A phenylalanine on a loop, next to a tyrosine, is the most distinctive residue of this site on a bacterial glutaredoxin. Methionines, a tryptophan and a lysine lie around the pair, facing helices 2 and 4 of a 69-residue minibinder. All structures here are computed, as is every judgment of whether a mutation strengthens, weakens or maintains binding; nothing is measured.

Target sequence: MPRAILEETHIHAAIRDKVAQQHHDIVAEVSAAVERNAVVVVGMGMNPMCKKARKALDAAGQAHAYLEYGNYFNTWRRRNALKMWTGWATFPMVFVKGTLVGGAQELEALLASGAFKTLLK

Starting binder, the first working design: MEELIKKAVEAAKNKDYERFEVLFDELALILENSKELIKKAMEIAKKAGGDTFLYKILKKELEVLEKNQ

Predicted structure:
């Protein structure tokens, strides 16, 4: 079952551009990084789970791009655009070959099971 | 607000940083960059657990807001 998204036809025309463009620059930036890199970690400062994800990739010898956007208060409204776009409620957001795999816990599980290498293909 | 702060203090104390982030996002909406509400939240956080992870984040934001004034 796909996640629910309010369709554009159910958004009044007078506000569609405002809704579509709210903090779109950060979404575009992450999208571009995901296109250019096999593995991307998107995170924020002060969040120990972001460090945990990067350490797991480093320990596996896996190169990755890291995009950091502020911290808990700093730019939190802009970071919410990423959560609305992906449907993932927390940081980090880990992308492998364009696929969101989740955060640090999900990444570590993929690395431990060996499934991570399959996603790189 | 007070119950939310207590839950966030506990989440960070237990190193449940994913739960902490979810609770923090709810708290941030209530605070809306209000220095007064941030100061009140700091008092509650300190009473709940002293120099907690949440208290440090709130203190840092208050300093940022005071610097920009």
């Amino acid at each position: 079952m796909p996640r629910a998204i309010l369709e554009e036809t159910h958004i009044h025309a007078a506000i569609r551009d405002k809704v579509a463009q709210q903090h779109h620059d950060i979404v575009a930036e992450v999208s571009a990084a995901v296109e250019r890199n096999a593995v991307v970690v998107v995170g924020m400062g002060m969040n120990p789970m972001c460090k945990k994800a990067r350490k797991a990739l480093d320990a596996a010898g896996q190169a990755h791009a890291y995009l950091e956007y502020g911290n808990y208060f700093n730019t939190w409204r802009r970071r919410n655009a990423l959560k609305m776009w992906t449907g993932w409620a927390t940081f980090p957001m880990v992308f492998v070959k364009g696929t969101l795999v989740g955060g640090a816990q999900e990444l570590e599980a993929l690395l431990a099971s060996g499934a991570f290498k399959t996603l790189l293909k | 607000m007070e119950e939310l702060i207590k839950k966030a203090v506990e989440a960070a104390k237990n190193k449940d940083y994913e739960r902490f982030e979810v609770l923090f996002d709810e708290l941030a909406l209530i605070l809306e960059n209000s220095k007064e509400l941030i100061k009140k939240a700091m008092e509650i956080a300190k009473k709940a657990g002293g120099d907690t992870f949440l208290y440090k984040i709130l203190k840092k934001e208050l300093e940022v807001l005071e610097k920009n004034q």

## L58I+E61Y

Leu58 and Glu61, on binder helix 4, both pack against target Phe73. Introduced into the binder, L58I+E61Y gives a predicted affinity that is essentially conserved, and the working design stands. Tyr61 still meets Phe73, while Ile58 makes no consistent contact. The effects may cancel, or both may be small.

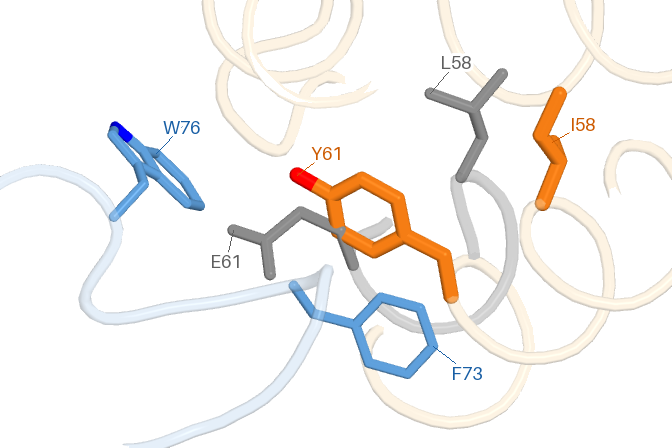
L58I+E61Y near target Phe73 and Trp76, with old side chains gray, new ones orange and target residues blue. These views use one predicted model apiece and draw its polar contacts as dashes; the discussion ignores those that don't recur across predictions.

## D25H+A28M

On binder helix 2, Asp25 forms a salt bridge with target Lys83, and Ala28 rests against target Trp76. Predicted affinity is diminished versus the working design. No reliable pose emerges. Histidine gives up the negative charge and methionine may crowd Trp76, but the two effects cannot be separated.

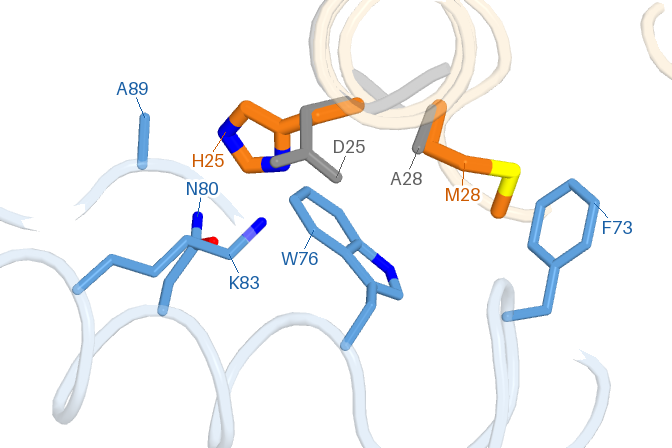
D25H+A28M laid onto the earlier pose, with target Phe73, Trp76 and Lys83.

## E32Q+K60D

Binder Glu32, in a loop, only grazes target Arg77, and Lys60 on helix 4 just brushes target Asn71. The E32Q+K60D variant shows reduced binding in the prediction. Its placement is uncertain, and such marginal contacts do not explain the loss.

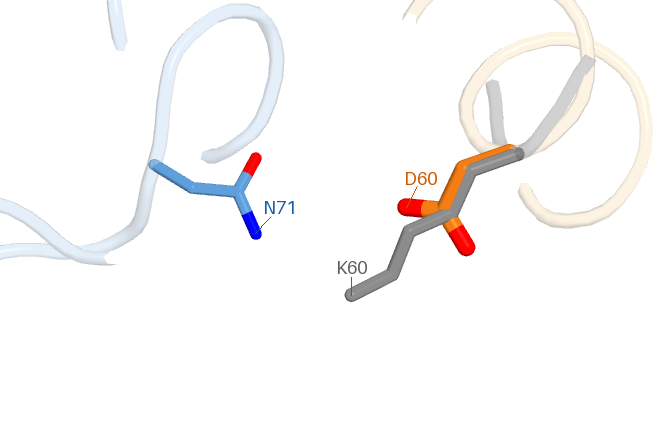
K60D laid onto the earlier pose, beside target Asn71.

## L31Y+E61I

Binder Leu31 on helix 2 and Glu61 on helix 4 both touch target Phe73. Together, L31Y+E61I gives a modelled affinity that is compromised. The complex cannot be modelled with confidence. A bulkier tyrosine or a branched isoleucine might fit poorly around the ring; either could be responsible.

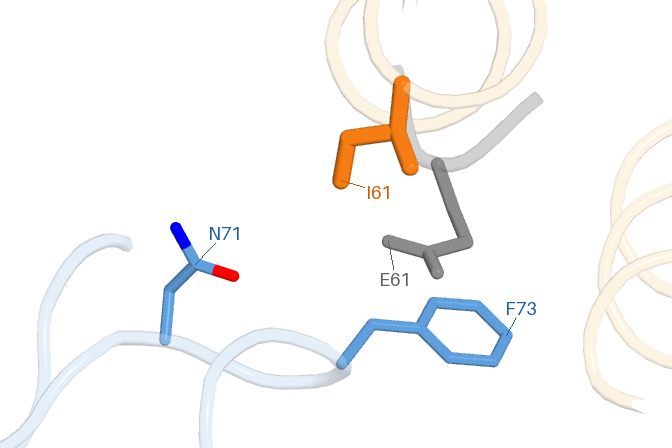
E61I laid onto the earlier pose, near target Asn71 and Phe73.

## F24M

Phe24, on binder helix 2, lies against target Tyr72 and Phe73. Predicted affinity is about level with the working design, and F24M is not adopted. Met24 touches the same rings, while binder Phe53 gains contact with target Pro48 and binder Lys60 with target Met46. A flexible hydrophobic chain apparently serves here as well as an aromatic one.

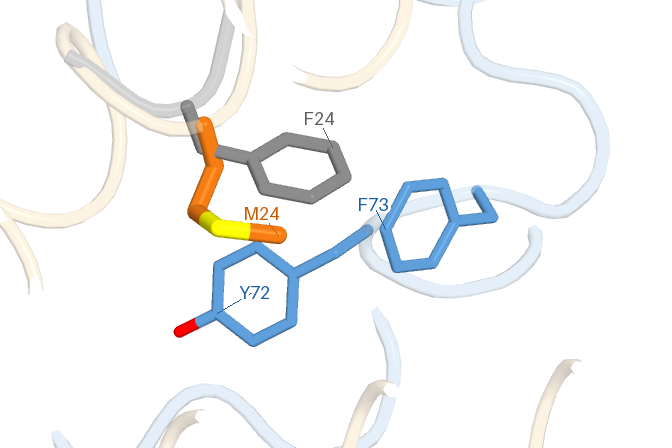
F24M with target Tyr72 and Phe73.

## F20K

Phe20, also on binder helix 2, packs against target Tyr72. The F20K variant is predicted to bind less well. It has no dependable pose. Lysine probably cannot reproduce the fit of the phenyl ring, and it brings a charge to a hydrophobic contact.

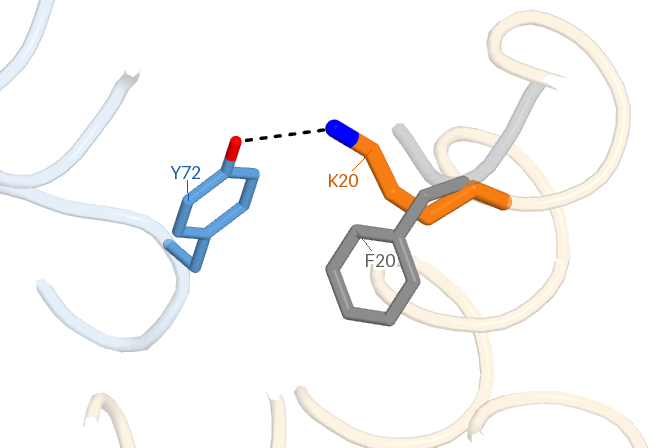
F20K beside target Tyr72.

## E18H

Glu18 on binder helix 2 sits near target Glu106, pairing like charges. With E18H, the computed affinity is lowered. The model settles on no clear pose. Removing the negative charge is evidently not sufficient, perhaps because the imidazole ring fits poorly.

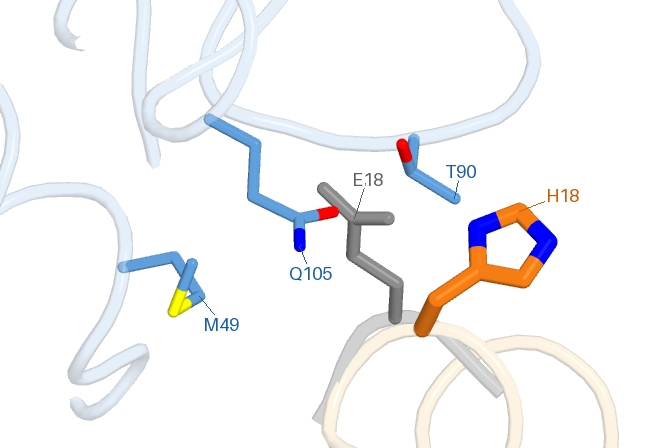
E18H near target Met49, Thr90 and Gln105.

## Y17L+E21D

On binder helix 2, Tyr17 covers target Pro48 and Met49. Binder Glu21 packs against target Met44, Tyr72 and Thr90, hydrogen-bonds to Asn47 and the Phe91 backbone, and forms a salt bridge with Lys83. Predicted affinity falls below that of the working design. No pose is trustworthy. Aspartate keeps the charge but may be too short for this network, and leucine lacks the ring, so either could account for the drop.

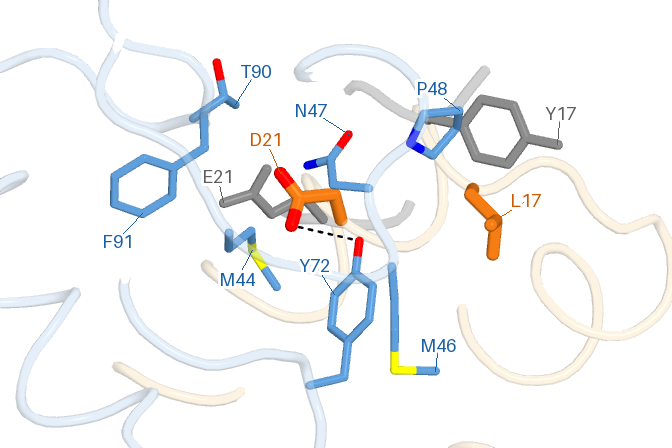
Y17L+E21D with target Met44, Asn47, Pro48, Tyr72, Thr90 and Phe91.

## Y17V

This mutation changes only binder Tyr17, the partner of target Pro48 and Met49. The Y17V variant shows weaker predicted binding. Its position on the target is unresolved. Valine is hydrophobic but probably too small to cover the patch as a tyrosine ring does.

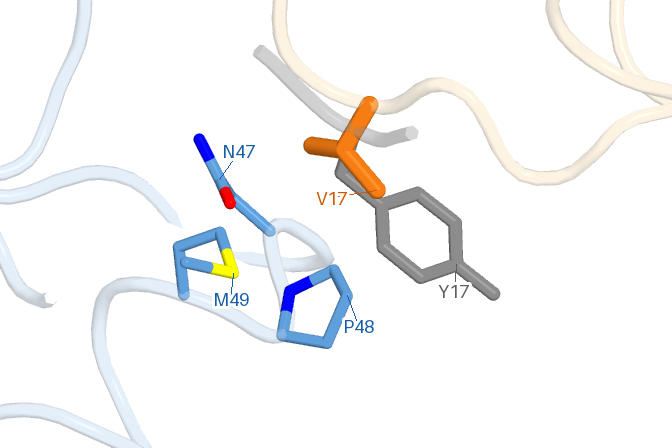
Y17V near target Asn47, Pro48 and Met49.

## E18N

Binder Glu18 is the acid lying close to target Glu106. Introduced into the binder, E18N gives a predicted affinity that is improved, and this becomes the working design. Asn18 packs against target Thr90, and the like-charge pairing is gone. Since histidine fares worse, the benefit likely depends on a compact shape as well as neutrality.

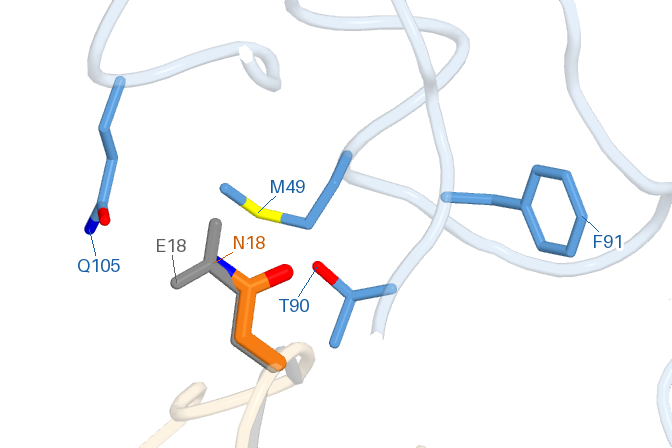
E18N near target Met49, Thr90, Phe91 and Gln105.

## Y17K

Lysine replaces binder Tyr17, whose ring rests on target Pro48 and Met49. Predicted affinity is sharply diminished versus the working design. No convincing pose is found. A slender, charged side chain is presumably a poor cover for these nonpolar residues.

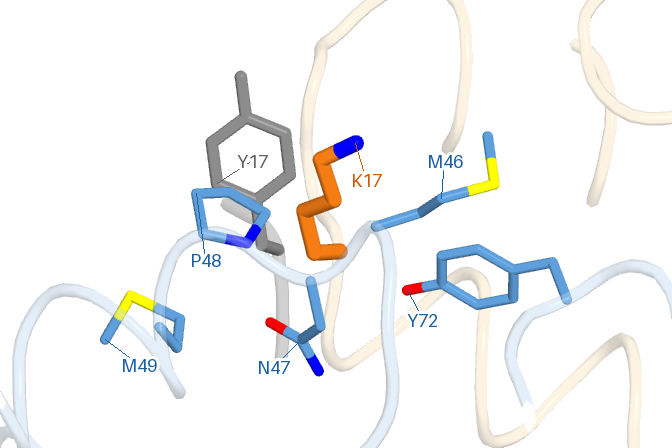
Y17K near target Pro48, Met49 and Tyr72.

## F24M+E61Q

Binder Phe24 touches target Tyr72 and Phe73, and binder Glu61 touches Phe73. The F24M+E61Q variant shows greatly improved binding in the prediction and becomes the working design. Both new residues keep those partners. Binder Asn33 gains a hydrogen bond to the Phe73 backbone and binder Glu21 packs against target Met44, while binder Ala28 leaves target Trp76 and binder Leu31 leaves Phe73.

F24M alone made little difference in the starting binder, which hints that an uncharged residue at 61 helps. E61Q is not tested alone, however, so the gain belongs to the pair.

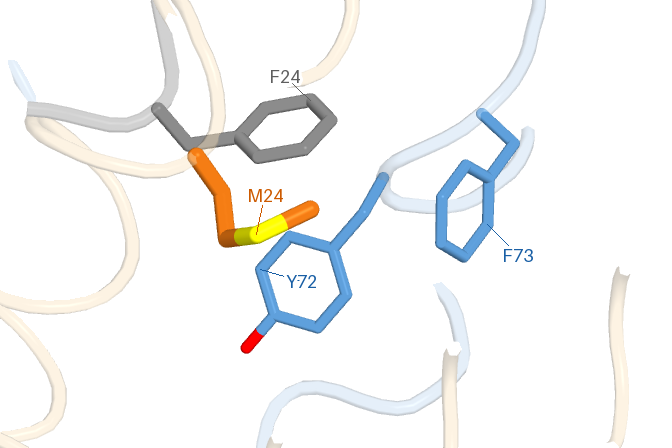
F24M with target Tyr72 and Phe73.

## F20W

Binder Phe20 makes a nonpolar contact with target Tyr72. F20W gives a modelled affinity that is severely compromised. Trp20 hydrogen-bonds to Tyr72 instead of packing against it. Binder Glu21 loses target Met44 and its salt bridge to Lys83, and binder Tyr17 trades target Pro48 for Gln105. Although binder Ala28 reaches target Phe73, the larger ring seems to displace helix 2 from more useful contacts.

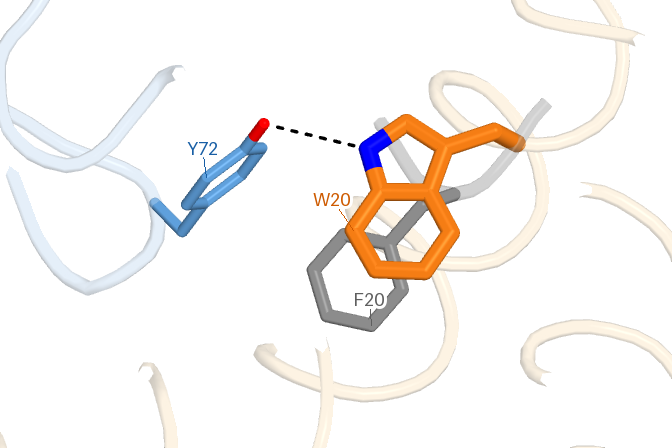
F20W beside target Tyr72.

## N33E

Asn33, in a binder loop, hydrogen-bonds to the backbone of target Phe73. Predicted affinity drops relative to the working design. Glu33 has no lasting contact, possibly because a carboxylate cannot donate a hydrogen bond as an amide can. A new salt bridge from binder Glu32 to target Arg77, and packing of binder Ala28 and Leu31 against Phe73, do not appear to compensate.

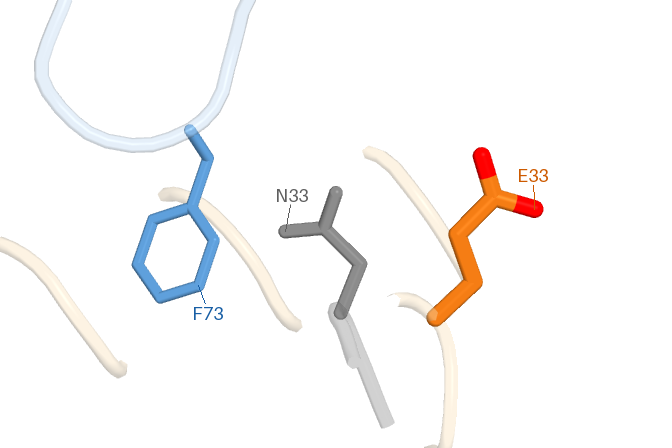
N33E beside target Phe73.

## D25K+Q61A

Binder Asp25 pairs with target Lys83, and binder Gln61 lies against target Phe73. The D25K+Q61A variant shows greatly reduced predicted binding. It cannot be placed reliably. Lysine would set a positive charge against Lys83, and alanine would offer Phe73 less surface; their shares of the loss are unknown.

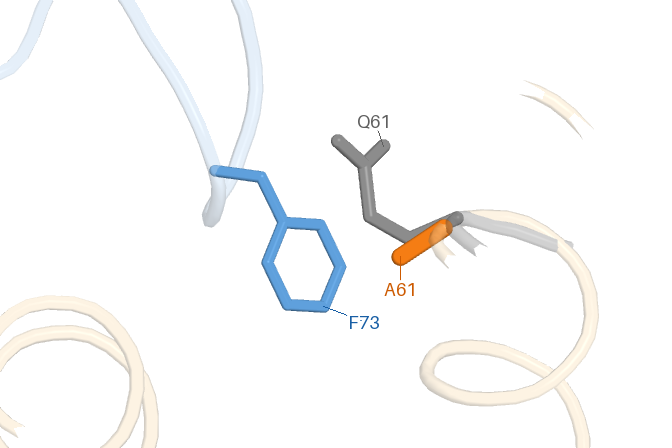
Q61A laid onto the earlier pose, beside target Phe73.

## N18F

Binder Asn18 sits against target Thr90. With N18F, the computed affinity is much weaker. Phe18 also touches Thr90, but binder Glu21 loses both its contact with that residue and its hydrogen bond to target Asn47. The bulky ring probably disturbs this neighboring network, in keeping with the histidine result.

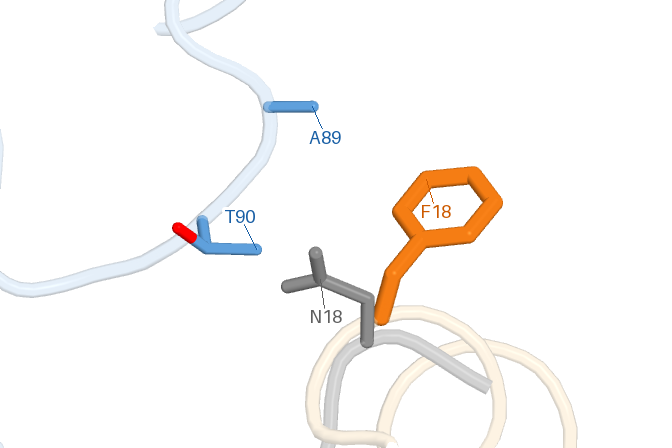
N18F near target Ala89 and Thr90, with the old binder laid onto the new pose.

## E32Y+I57V

Binder Glu32 has no persistent target contact, while Ile57 on helix 4 touches target Met46, Tyr72 and Phe73. Predicted affinity is improved over the working design, and both mutations are kept. Tyr32 likewise stays clear of the target. Val57 retains both rings but gives up Met46, and binder Ala28 gains Phe73. The smaller valine may let the helices settle closer, but the contacts offer no clear explanation and neither mutation is isolated.

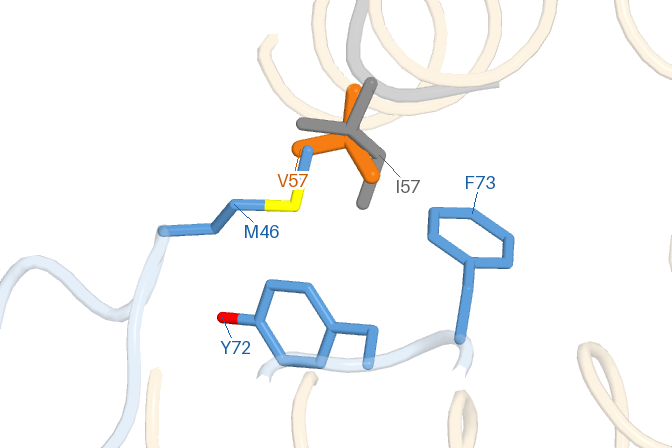
I57V with target Met46, Tyr72 and Phe73.

## Y17H+N18I

Binder Tyr17 spans target Pro48 and Met49, and binder Asn18 meets target Thr90. The Y17H+N18I variant is predicted to bind far more weakly. His17 holds only Met49, Ile18 still touches Thr90, and binder Glu21 loses its packing against target Met44 and Tyr72. A smaller ring at 17, a branched hydrophobe at 18, or both may unsettle this end of helix 2.

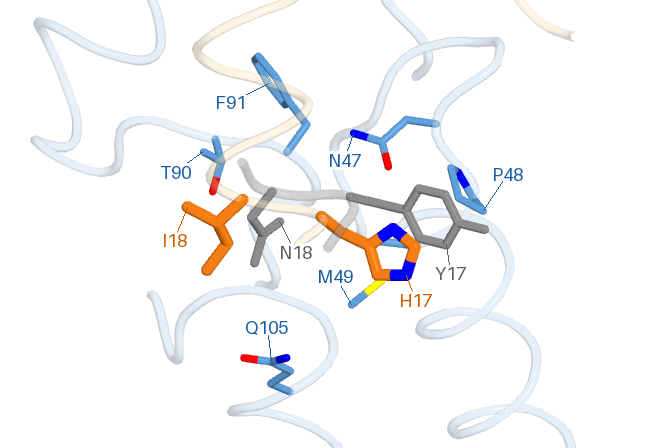
Y17H+N18I near target Asn47, Pro48, Met49 and Thr90.

## What the target favors

The best design carries E18N+F24M+E32Y+I57V+E61Q. It is predicted to bind far better than the starting binder, with a confidently modelled interface.

Final sequence: MEELIKKAVEAAKNKDYNRFEVLMDELALILYNSKELIKKAMEIAKKAGGDTFLYKVLKKQLEVLEKNQ

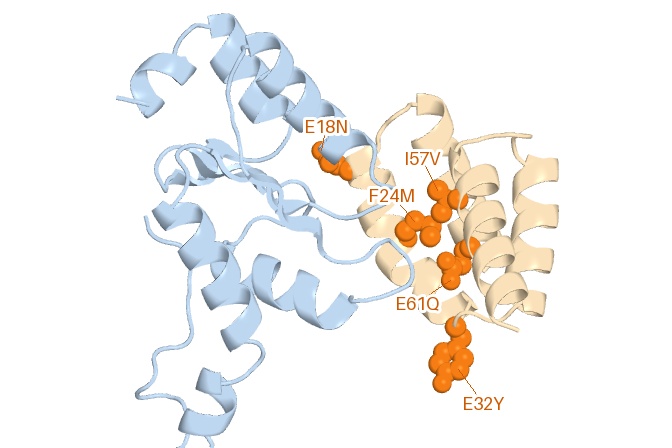
The final complex, with the target pale blue, the binder pale orange and side chains that differ from the start as orange spheres.

The predictions favor hydrophobic cover for target Tyr72 and Phe73: phenylalanine at binder position 20 and methionine or phenylalanine at 24, supported by Ala28, Phe53, Val57 and Leu58. Uncharged Gln61 also suits this patch, though it and Val57 are supported only by paired mutations. Tyrosine at binder position 17 is preferred over target Pro48 and Met49.

On the polar side, the predictions favor keeping binder Glu21, which reaches target Asn47, Lys83 and the Phe91 backbone, and Asp25, which also pairs with Lys83. Both are changed only alongside other residues, so their importance is inferred. Asparagine is favored at binder position 18, against target Thr90, and at 33, for the Phe73 backbone.

The models argue against small or charged replacements at 17, rings or an acid at 18, lysine or tryptophan at 20, glutamate at 33, and probably a positive charge at 25. Several of the largest predicted losses coincide with disturbed contacts at binder Glu21, so its neighbors should leave that network intact.